The starting design was an antibody Fv modelled against a BolA family transcriptional regulator from a Marinimicrobia bacterium, where it sat across a helix and the loop that follows it. All structures and binding effects described here came from computation, not from measurement.

Target: MLDQIEKQIRANLDVSHFEIRDDSEMHSGHSGNSSGGGHFTALIVSADFHGLPLLKRHRLVYHALGDLMGGSIHAFSMKTLTPDEIDSD

Starting design: VH: EVQLVESGGGLVQPGGSLRLSCAASGFGFSDYPMNWVRQAPGKGLEWVGEIKNKADSYTTHYAESVKGRFTISRDDSKNSLYLQMNSLKTEDTAVYYCARLFVVYDEEFIFPRGLNPWGQGTTVTVSS VL: DIVMTQTPLSLSVTPGQPASISCKSSQSLVNDDDIILLNWVLQKPGQSPQRLIYDASRRASGVPDRFSGSGSGTDFTLKISRVEAEDVGVYYCMQDLKGITFGQGTKLEIK

The predicted pose of the binder on its target:
């Protein structure tokens, strides 16, 4: 699953750095999980985020994930940075 | 895998009642608003109504043509959506689809993505 | 209610040729977050409706890239760059800003 998520994001965005972890056990509860969807947390660094406010960055990522959202992915937490934003850190 | 299946359609006389069911699987049903859409024979798609998710207090909204006669409910523990149809009229004859309003919820943002998936539909015929 | 008006209502296209469908809304479909609540839905003969385009221009998964959507505000267009036999069906625009409203549908046929 993690490899599939990374592959799908890299197919739709120019990604210079990508980290992801499966947080499904940390977020296990009674609702939502029973449908088979997972909880993931990612760091995504892409030049495609240049000039975009947070909302539009998240929109690009959700578009890239496509039908995985609401199927295999129940929740997707993300940090979205440009390469320049990494350098300033 | 993400799937909706309607049932409960049939033949009913004007003035009668019928209850439709929609079984959901493959997704977190409780997180999403659900909708009923109908299509009369040879006609276009007509929205019937919606029921919001738990976070929005299960609020319902209806098309004017069915308000007061139809009631939408859901049982999140059974992953099921229902349409109770009362005082049926011949113009209610249609294929009834259930459909999920696909919404991606972020921390502060809401990203609507239209109706997906749709069920295969169940036929209601209102005739003397 | 938001009224959705499609033109043409019927379209007959030679295979390999382009097609274009217009959808106009009675009020803007752009929300406060600049999200466009305009969708395109395809119903192939004998099938359930299926999502084609969301956010005015975003193709649903599995939709070929010959389909493209455009527009903002009240004027929207669906284009098919090269029509194929599998594209026959009825195309609906749909708003989900305030309740849900469908256009009348555009029947696409091969001539």
């Amino acid at each position: 699953m993690l490899d599939q998520i990374e592959k799908q994001i890299r197919a739709n965005l120019d990604v210079s750095h990508f980290e992801i972890r499966d947080d499904s056990e940390m977020h296990s509860g009674h609702s939502g999980n029973s449908s088979g969807g997972g909880h993931f947390t990612a760091l995504i660094v892409s030049a495609d985020f240049h000039g975009l406010p947070l909302l539009k960055r998240h929109r690009l990522v959700y578009h890239a994930l496509g039908d995985l959202m609401g199927g295999s992915i129940h929740a997707f937490s993300m940090k979205t940075l440009t390469p320049d934003e990494i350098d300033s850190d | 895998e993400v799937q909706l299946v309607e049932s409960g359609g049939g033949l009913v006389q004007p003035g009668g009642s019928l209850r439709l069911s929609c079984a959901a699987s493959g997704f977190g049903f409780s997180d999403y608003p659900m909708n009923w859409v109908r299509q009369a024979p040879g006609k276009g798609l007509e929205w019937v109504g919606e029921i919001k998710n738990k976070a929005d207090s299960y609020t319902t909204h209806y098309a004017e043509s069915v308000k007061g006669r139809f009631t939408i409910s859901r049982d999140d523990s059974k992953n099921s959506l229902y349409l109770q149809m009362n005082s049926l009229k011949t113009e209610d004859t249609a294929v009834y689809y259930c459909a999920r309003l696909f919404v991606v919820y972020d921390e502060e943002f809401i990203f609507p993505r239209g109706l997906n998936p749709w069920g295969q539909g169940t036929t209601v015929t209102v005739s003397s | 209610d938001i009224v959705m008006t499609q033109t043409p209502l019927s379209l007959s296209v030679t295979p390999g040729q382009p097609a274009s469908i217009s959808c106009k809304s009675s009020q803007s479909l752009v929300n406060d977050d600049d999200i466009i609540l305009l969708n395109w839905v395809l119903q192939k003969p004998g099938q359930s409706p299926q999502r084609l385009i969301y956010d005015a221009s975003r193709r649903a998964s599995g939709v070929p890239d010959r389909f493209s959507g455009s527009g903002s505000g009240t004027d929207f267009t669906l284009k098919i760059s090269r029509v194929e036999a599998e594209d026959v069906g009825v195309y609906y625009c749909m708003q989900d800003l305030k309740g849900i409203t469908f256009g009348q549908g555009t029947k696409l046929e091969i001539k």

Antibody residues carry the prefix H: (heavy) or L: (light), target residues carry none, and numbering is sequential along each chain. From CDR-H3, H:F109 and H:F111 covered the helix between L54 and Y62, H:D106 hydrogen-bonded to H58 and Y62, and H:F102 and H:V104 rested against loop residue M69. The light chain flanked H63 and formed salt bridges from L:D55 to R59 and from L:R51 to D67. Each mutant was built on and compared with the baseline, the best design up to that point.

For L:R58Y, the predicted outcome was a gain of affinity. Both side chains at this CDR-L2 position lay against H63, but an aromatic ring may suit the histidine better than a flexible cation does. L:S61 gained a hydrogen bond to the D67 backbone, while those from H:R113 to G66 and from L:D34 to R59 were lost. The mutant became the baseline.

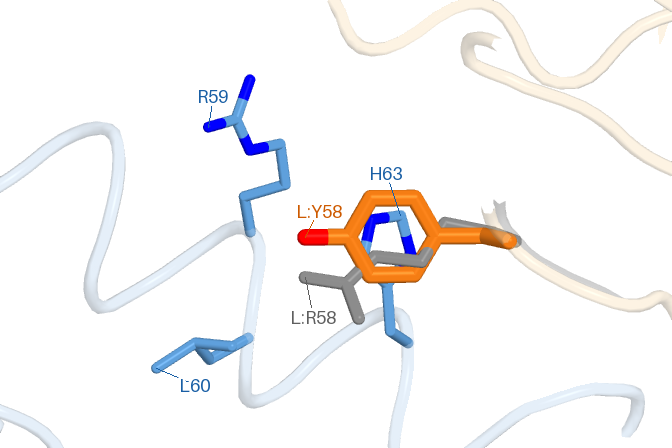
L:R58Y is shown with the old side chain in gray, the new one in orange and target residues R59, L60 and H63 in blue. Only one of the repeated predictions is pictured each time, with dashes for its possible hydrogen bonds; only those that persist from model to model count as bonds in the text.

With L:S61D in place, the antibody was predicted to bind about as before. The CDR-L2 serine had hydrogen-bonded to both the backbone and side chain of D67. Aspartate kept the backbone bond and added contact with G66, perhaps offsetting the cost of a negative charge beside D67. Serine was retained.

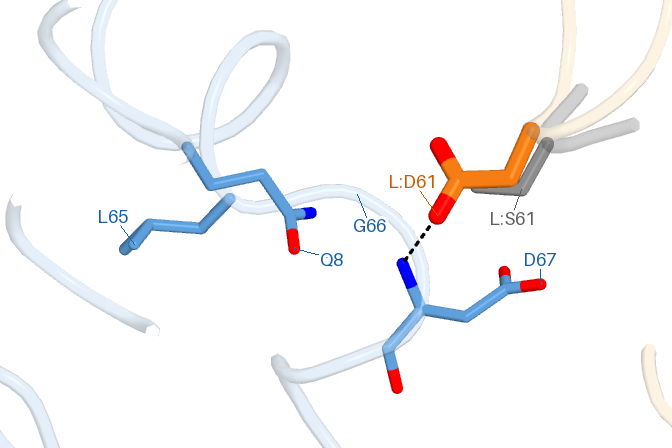
L:S61D is shown with target residues L65, G66 and D67.

Mutant H:R100I+L:Y58N showed a large loss in computed affinity. In the baseline, H:R100 of CDR-H3 bonded to the G70 backbone and L:Y58 lay against H63. The mutant could not be placed reliably on the target, so its contacts offered no explanation, and it was set aside.

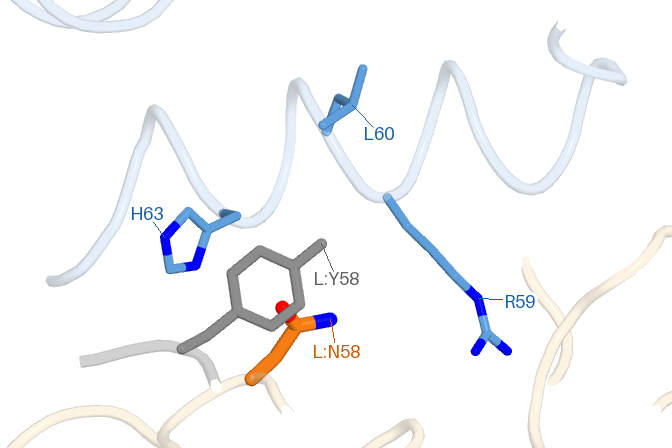
L:Y58N is shown with target residues R59, L60 and H63.

For H:F109L, the prediction was a loss of affinity. Leucine still touched L55, and the L:D34 backbone regained its bond to R59, so the contacts did not account for the decline. The broader phenylalanine, which was kept, may cover this hydrophobic patch more fully.

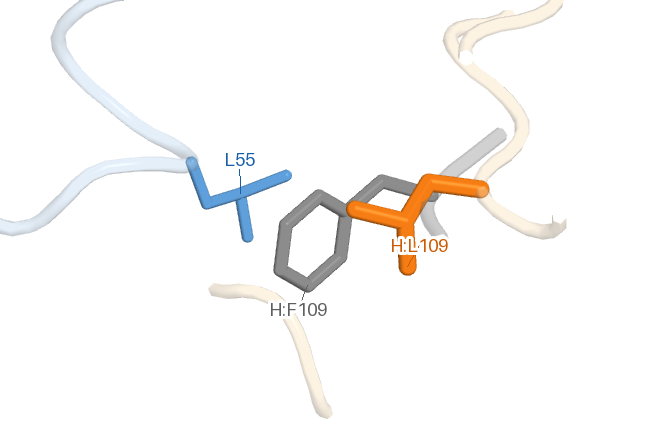
H:F109L is shown beside target residue L55.

Once H:F102I+L:Y58A was introduced, the modelled antibody bound more loosely. Isoleucine failed to maintain the phenylalanine's packing against M69 and G70. Alanine still reached H63, but the framework residue L:Y54 lost its hydrogen bond to that histidine. Removal of either ring could have been responsible, and neither substitution was kept.

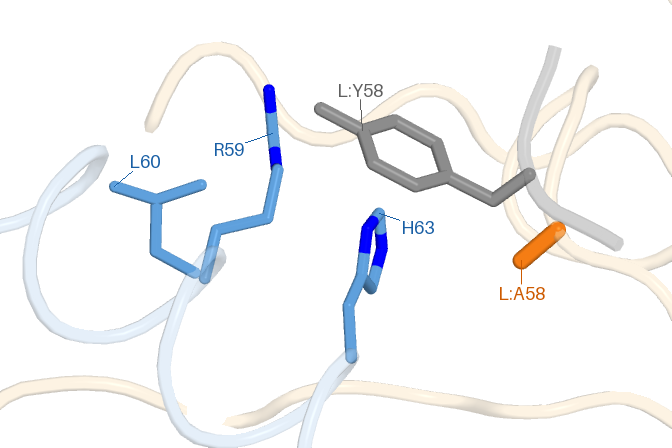
L:Y58A is shown with target residues R59, L60 and H63.

Mutant H:F109I+H:R113Y lost predicted affinity. Isoleucine preserved contact with L55. Further along CDR-H3, the arginine had lain against Y62 and bonded to its backbone, whereas tyrosine only grazed R59 and Y62. H:F102 also slipped off G70. Arginine's reach toward a backbone carbonyl may matter, although losing the H:F109 ring had already proved costly by itself. The baseline stood.

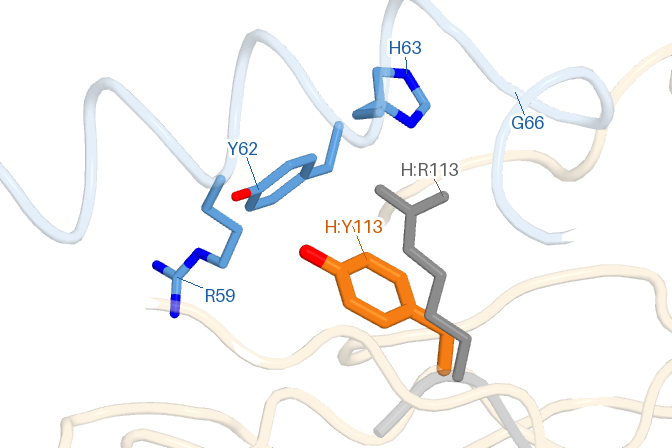
H:R113Y is shown with target residues R59, Y62, H63 and G66.

For H:V104I+H:F111Y, the predicted outcome was a gain of affinity. Isoleucine kept valine's contacts with Y62 and M69, and its extra carbon may have filled the space between them better. H:Y111 held R59 and Y62 but gave up L55 and H58, while H:F109 spread onto H58 and R59 and the L:D34 backbone bonded to R59 again. The individual contributions were not separated, and both substitutions entered the baseline.

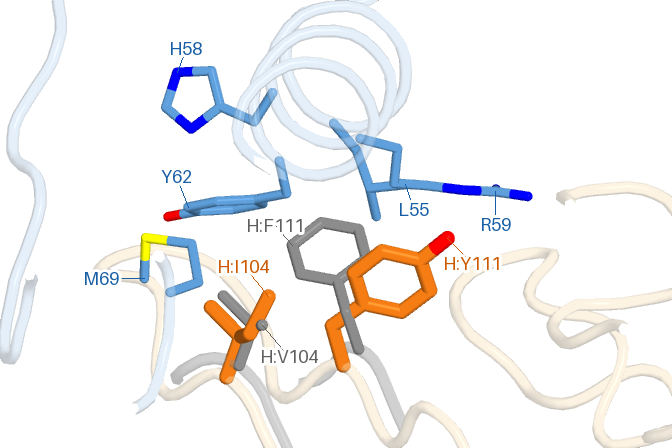
H:V104I+H:F111Y is shown with target residues L55, H58, R59, Y62 and M69.

With H:F102V+H:D106Y in place, the antibody was expected to bind far more loosely. The pair shrank the side chain covering M69 and G70 and put a bulky ring where a carboxylate had bonded to H58 and Y62. No dependable binding geometry emerged, and the mutant was dropped.

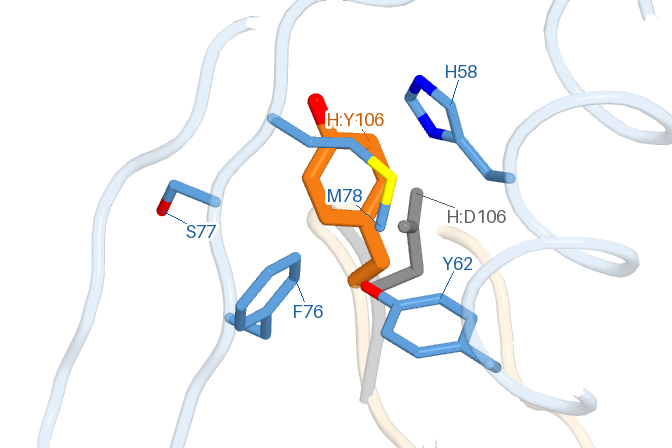
H:D106Y is shown with target residues H58, Y62, F76, S77 and M78.

Mutant H:F102L+H:I104P showed a large loss in modelled affinity. Leucine only brushed M69 and G70, where phenylalanine had packed, and proline kept M69 but lost Y62. Proline may also have distorted CDR-H3 by restricting its backbone. New contacts elsewhere, including H:Y105 with A75, evidently did not compensate, and the baseline was unchanged.

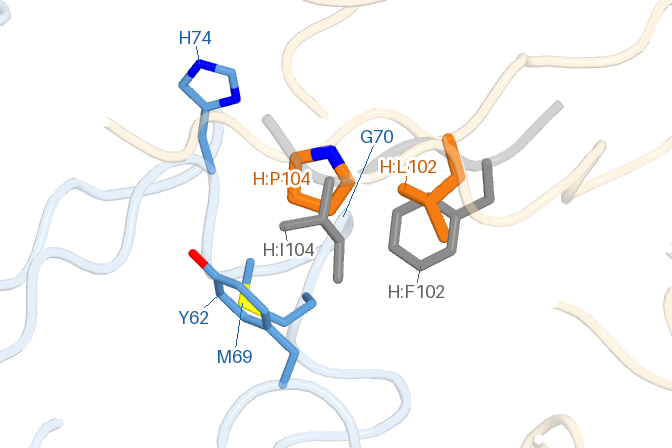
H:F102L+H:I104P is shown with target residues Y62, M69, G70 and H74.

For H:D106M+H:E108I, the prediction was a large loss of affinity. Both acidic CDR-H3 residues became hydrophobic, and the complex could not be modelled with confidence. The glutamate had scarcely reached L54, so removal of the aspartate's bonds to H58 and Y62 seemed the likelier cause. Neither substitution was carried forward.

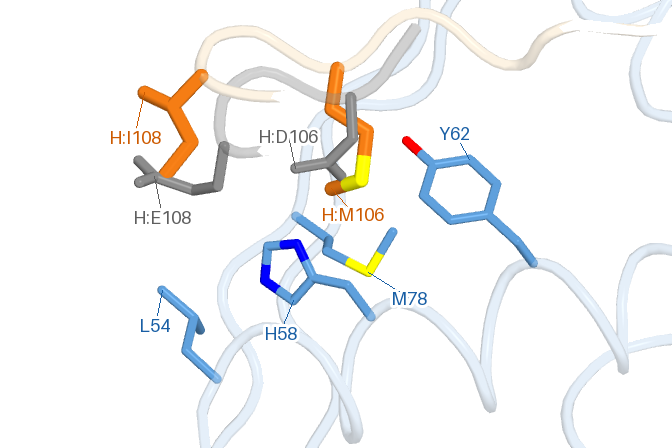
H:D106M+H:E108I is shown with target residues L54, H58, Y62 and M78.

Once H:I104T+L:S61G was introduced, predicted binding was much weaker. The smaller, more polar threonine retained Y62 but lost M69, and glycine gave up the serine's hydrogen bonds to D67. Both chains thus lost contact with the same target loop, which may explain the size of the effect. The pair was rejected.

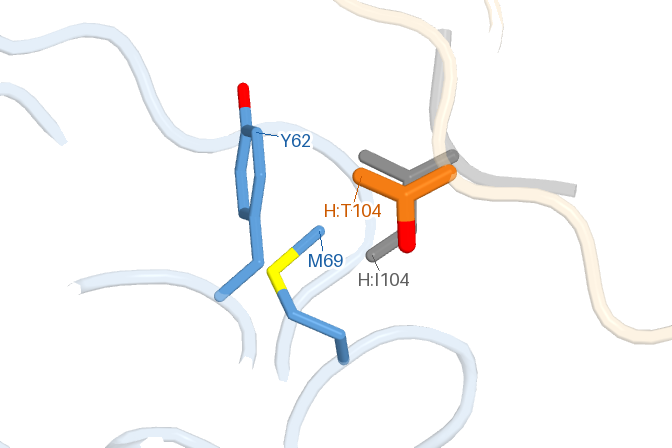
H:I104T is shown with target residues Y62 and M69.

Mutant H:D106F+H:E107L fell sharply in computed affinity. H:E107 had made only marginal contact with S77, whereas H:D106 had made hydrogen bonds that a phenylalanine side chain cannot form. This again suggested a need for the aspartate, though there was no reliable pose to inspect. The baseline was kept.

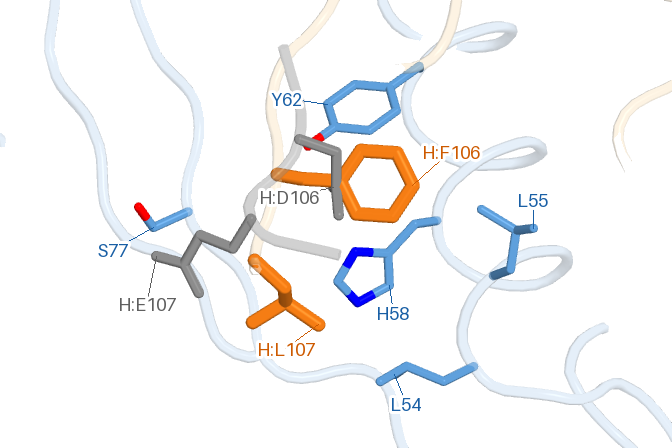
H:D106F+H:E107L is shown with target residues H58, Y62 and S77.

For H:R113S+L:D33I, the predicted outcome was a loss of affinity. Serine, presumably too short to reach the Y62 backbone as arginine had, made no lasting target contact. In CDR-L1, isoleucine touched L55 just as aspartate had, while L:S61 lost its bond to the D67 side chain. The missing hydrogen bonds were a plausible cause, and the mutant was discarded.

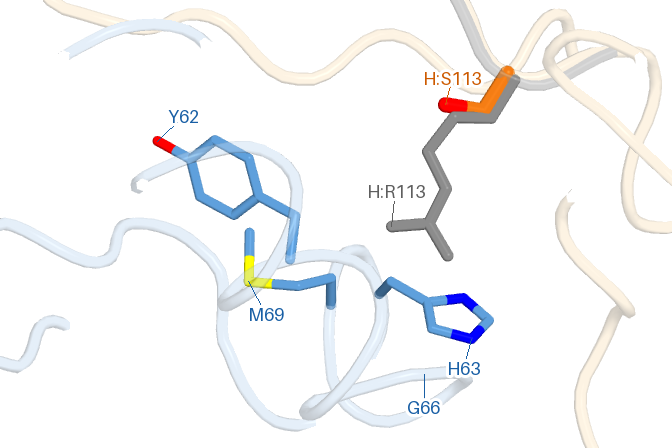
H:R113S is shown with target residues Y62, H63, G66 and M69.

With H:I104M+L:D33Q in place, the antibody was predicted to bind far more loosely. The replaced residues had rested against Y62 and M69 and against L55, respectively. A long, flexible methionine may fit poorly where a compact branched residue sat, but the pose was uncertain and the glutamine could also have contributed. Neither was retained.

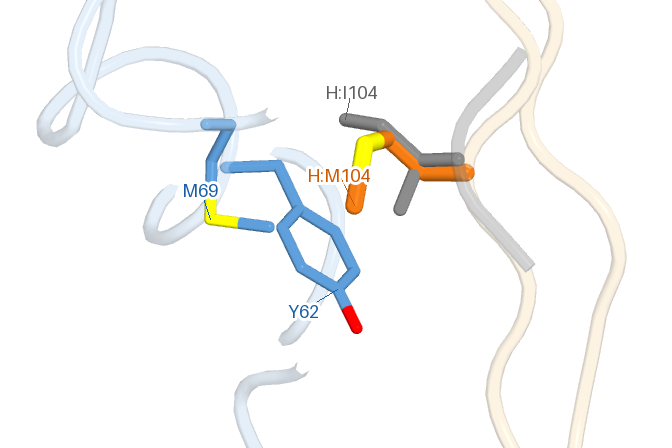
H:I104M is shown with target residues Y62 and M69.

Mutant H:D31S+H:E108Y gained computed affinity. Where glutamate had merely skimmed L54, tyrosine packed against both L54 and H58, extending the aromatic cover of the helix. In CDR-H1, serine gave up the aspartate's hydrogen bond to H74 and hardly touched that residue. The contacts pointed toward the tyrosine, although a contribution from serine could not be excluded. Both substitutions joined the baseline.

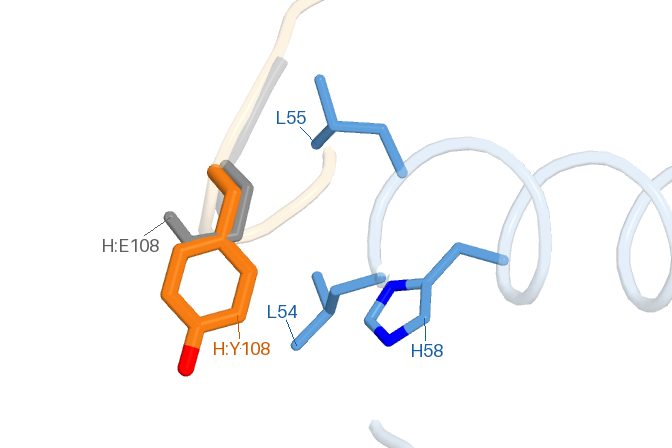
H:E108Y is shown with target residues L54, L55 and H58.

For H:D106I, the prediction was a large loss of affinity. Aspartate had both packed against and hydrogen-bonded to H58 and Y62, and with isoleucine no credible pose was found. This single substitution isolated the position and agreed with the paired mutants carrying tyrosine, methionine or phenylalanine there. The site probably needs a small hydrogen-bond acceptor, and aspartate stayed.

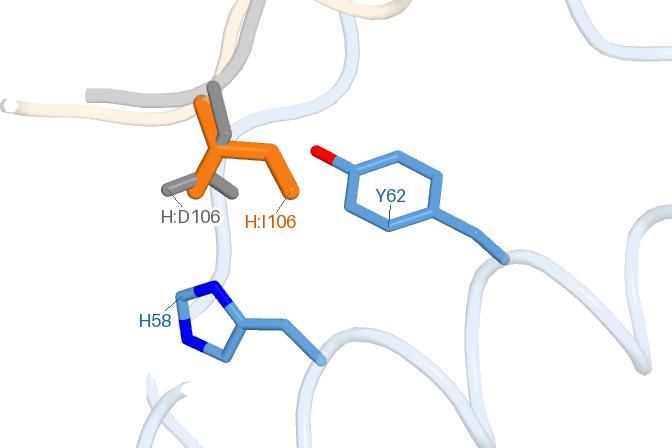
H:D106I is shown with target residues H58 and Y62.

Once H:Y108D was introduced, the modelled antibody bound more loosely. Aspartate lost the tyrosine's contact with H58 and only grazed L54, and H:D106 no longer packed against H58. A regained salt bridge from L:R51 to D67 did not make up the difference. The result supported a contribution from the tyrosine ring, which was kept.

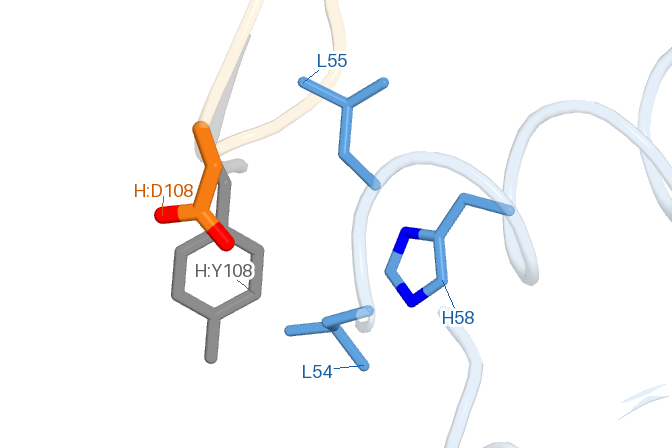
H:Y108D is shown with target residues L54, L55 and H58.

The best design overall carried H:D31S+H:V104I+H:E108Y+H:F111Y+L:R58Y. It ranked far above the starting design in predicted binding, and its interface was modelled with moderate confidence.

Final design: VH: EVQLVESGGGLVQPGGSLRLSCAASGFGFSSYPMNWVRQAPGKGLEWVGEIKNKADSYTTHYAESVKGRFTISRDDSKNSLYLQMNSLKTEDTAVYYCARLFVIYDEYFIYPRGLNPWGQGTTVTVSS VL: DIVMTQTPLSLSVTPGQPASISCKSSQSLVNDDDIILLNWVLQKPGQSPQRLIYDASYRASGVPDRFSGSGSGTDFTLKISRVEAEDVGVYYCMQDLKGITFGQGTKLEIK

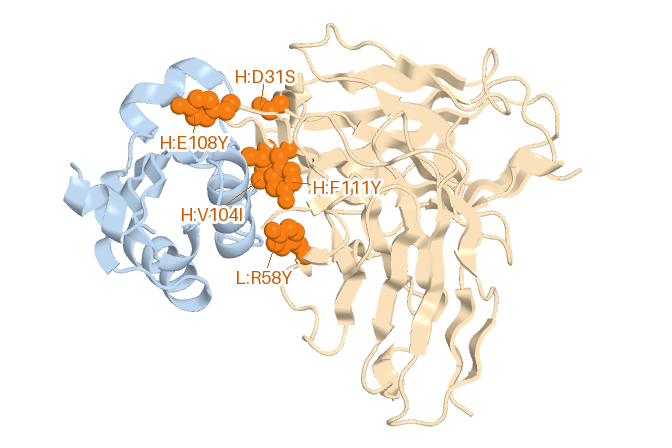
The whole final complex is shown with the target in pale blue, the antibody in pale orange and the side chains that differ from the start as orange spheres.

Against this target, the predictions favored a CDR-H3 that surrounds a polar anchor with hydrophobic and aromatic side chains. The anchor was aspartate at H:106, bonded to H58 and Y62. Around it, they favored tyrosine at H:108 and phenylalanine at H:109 over L54, L55, H58 and R59. On the evidence of paired substitutions, they also favored tyrosine at H:111, isoleucine at H:104 against Y62 and M69, phenylalanine at H:102 over M69 and G70, and arginines at H:100 and H:113 reaching the target backbone. In the light chain, tyrosine at L:58 suited H63, either serine or aspartate at L:61 could bond to D67, and the untested salt bridge from L:D55 to R59 persisted.

The predictions most clearly disfavored hydrophobic or bulky residues at H:106, followed by an acid at H:108 or an aliphatic residue at H:109. Pairs that placed proline, threonine or methionine at H:104, or removed the ring at H:102, also consistently lowered predicted affinity.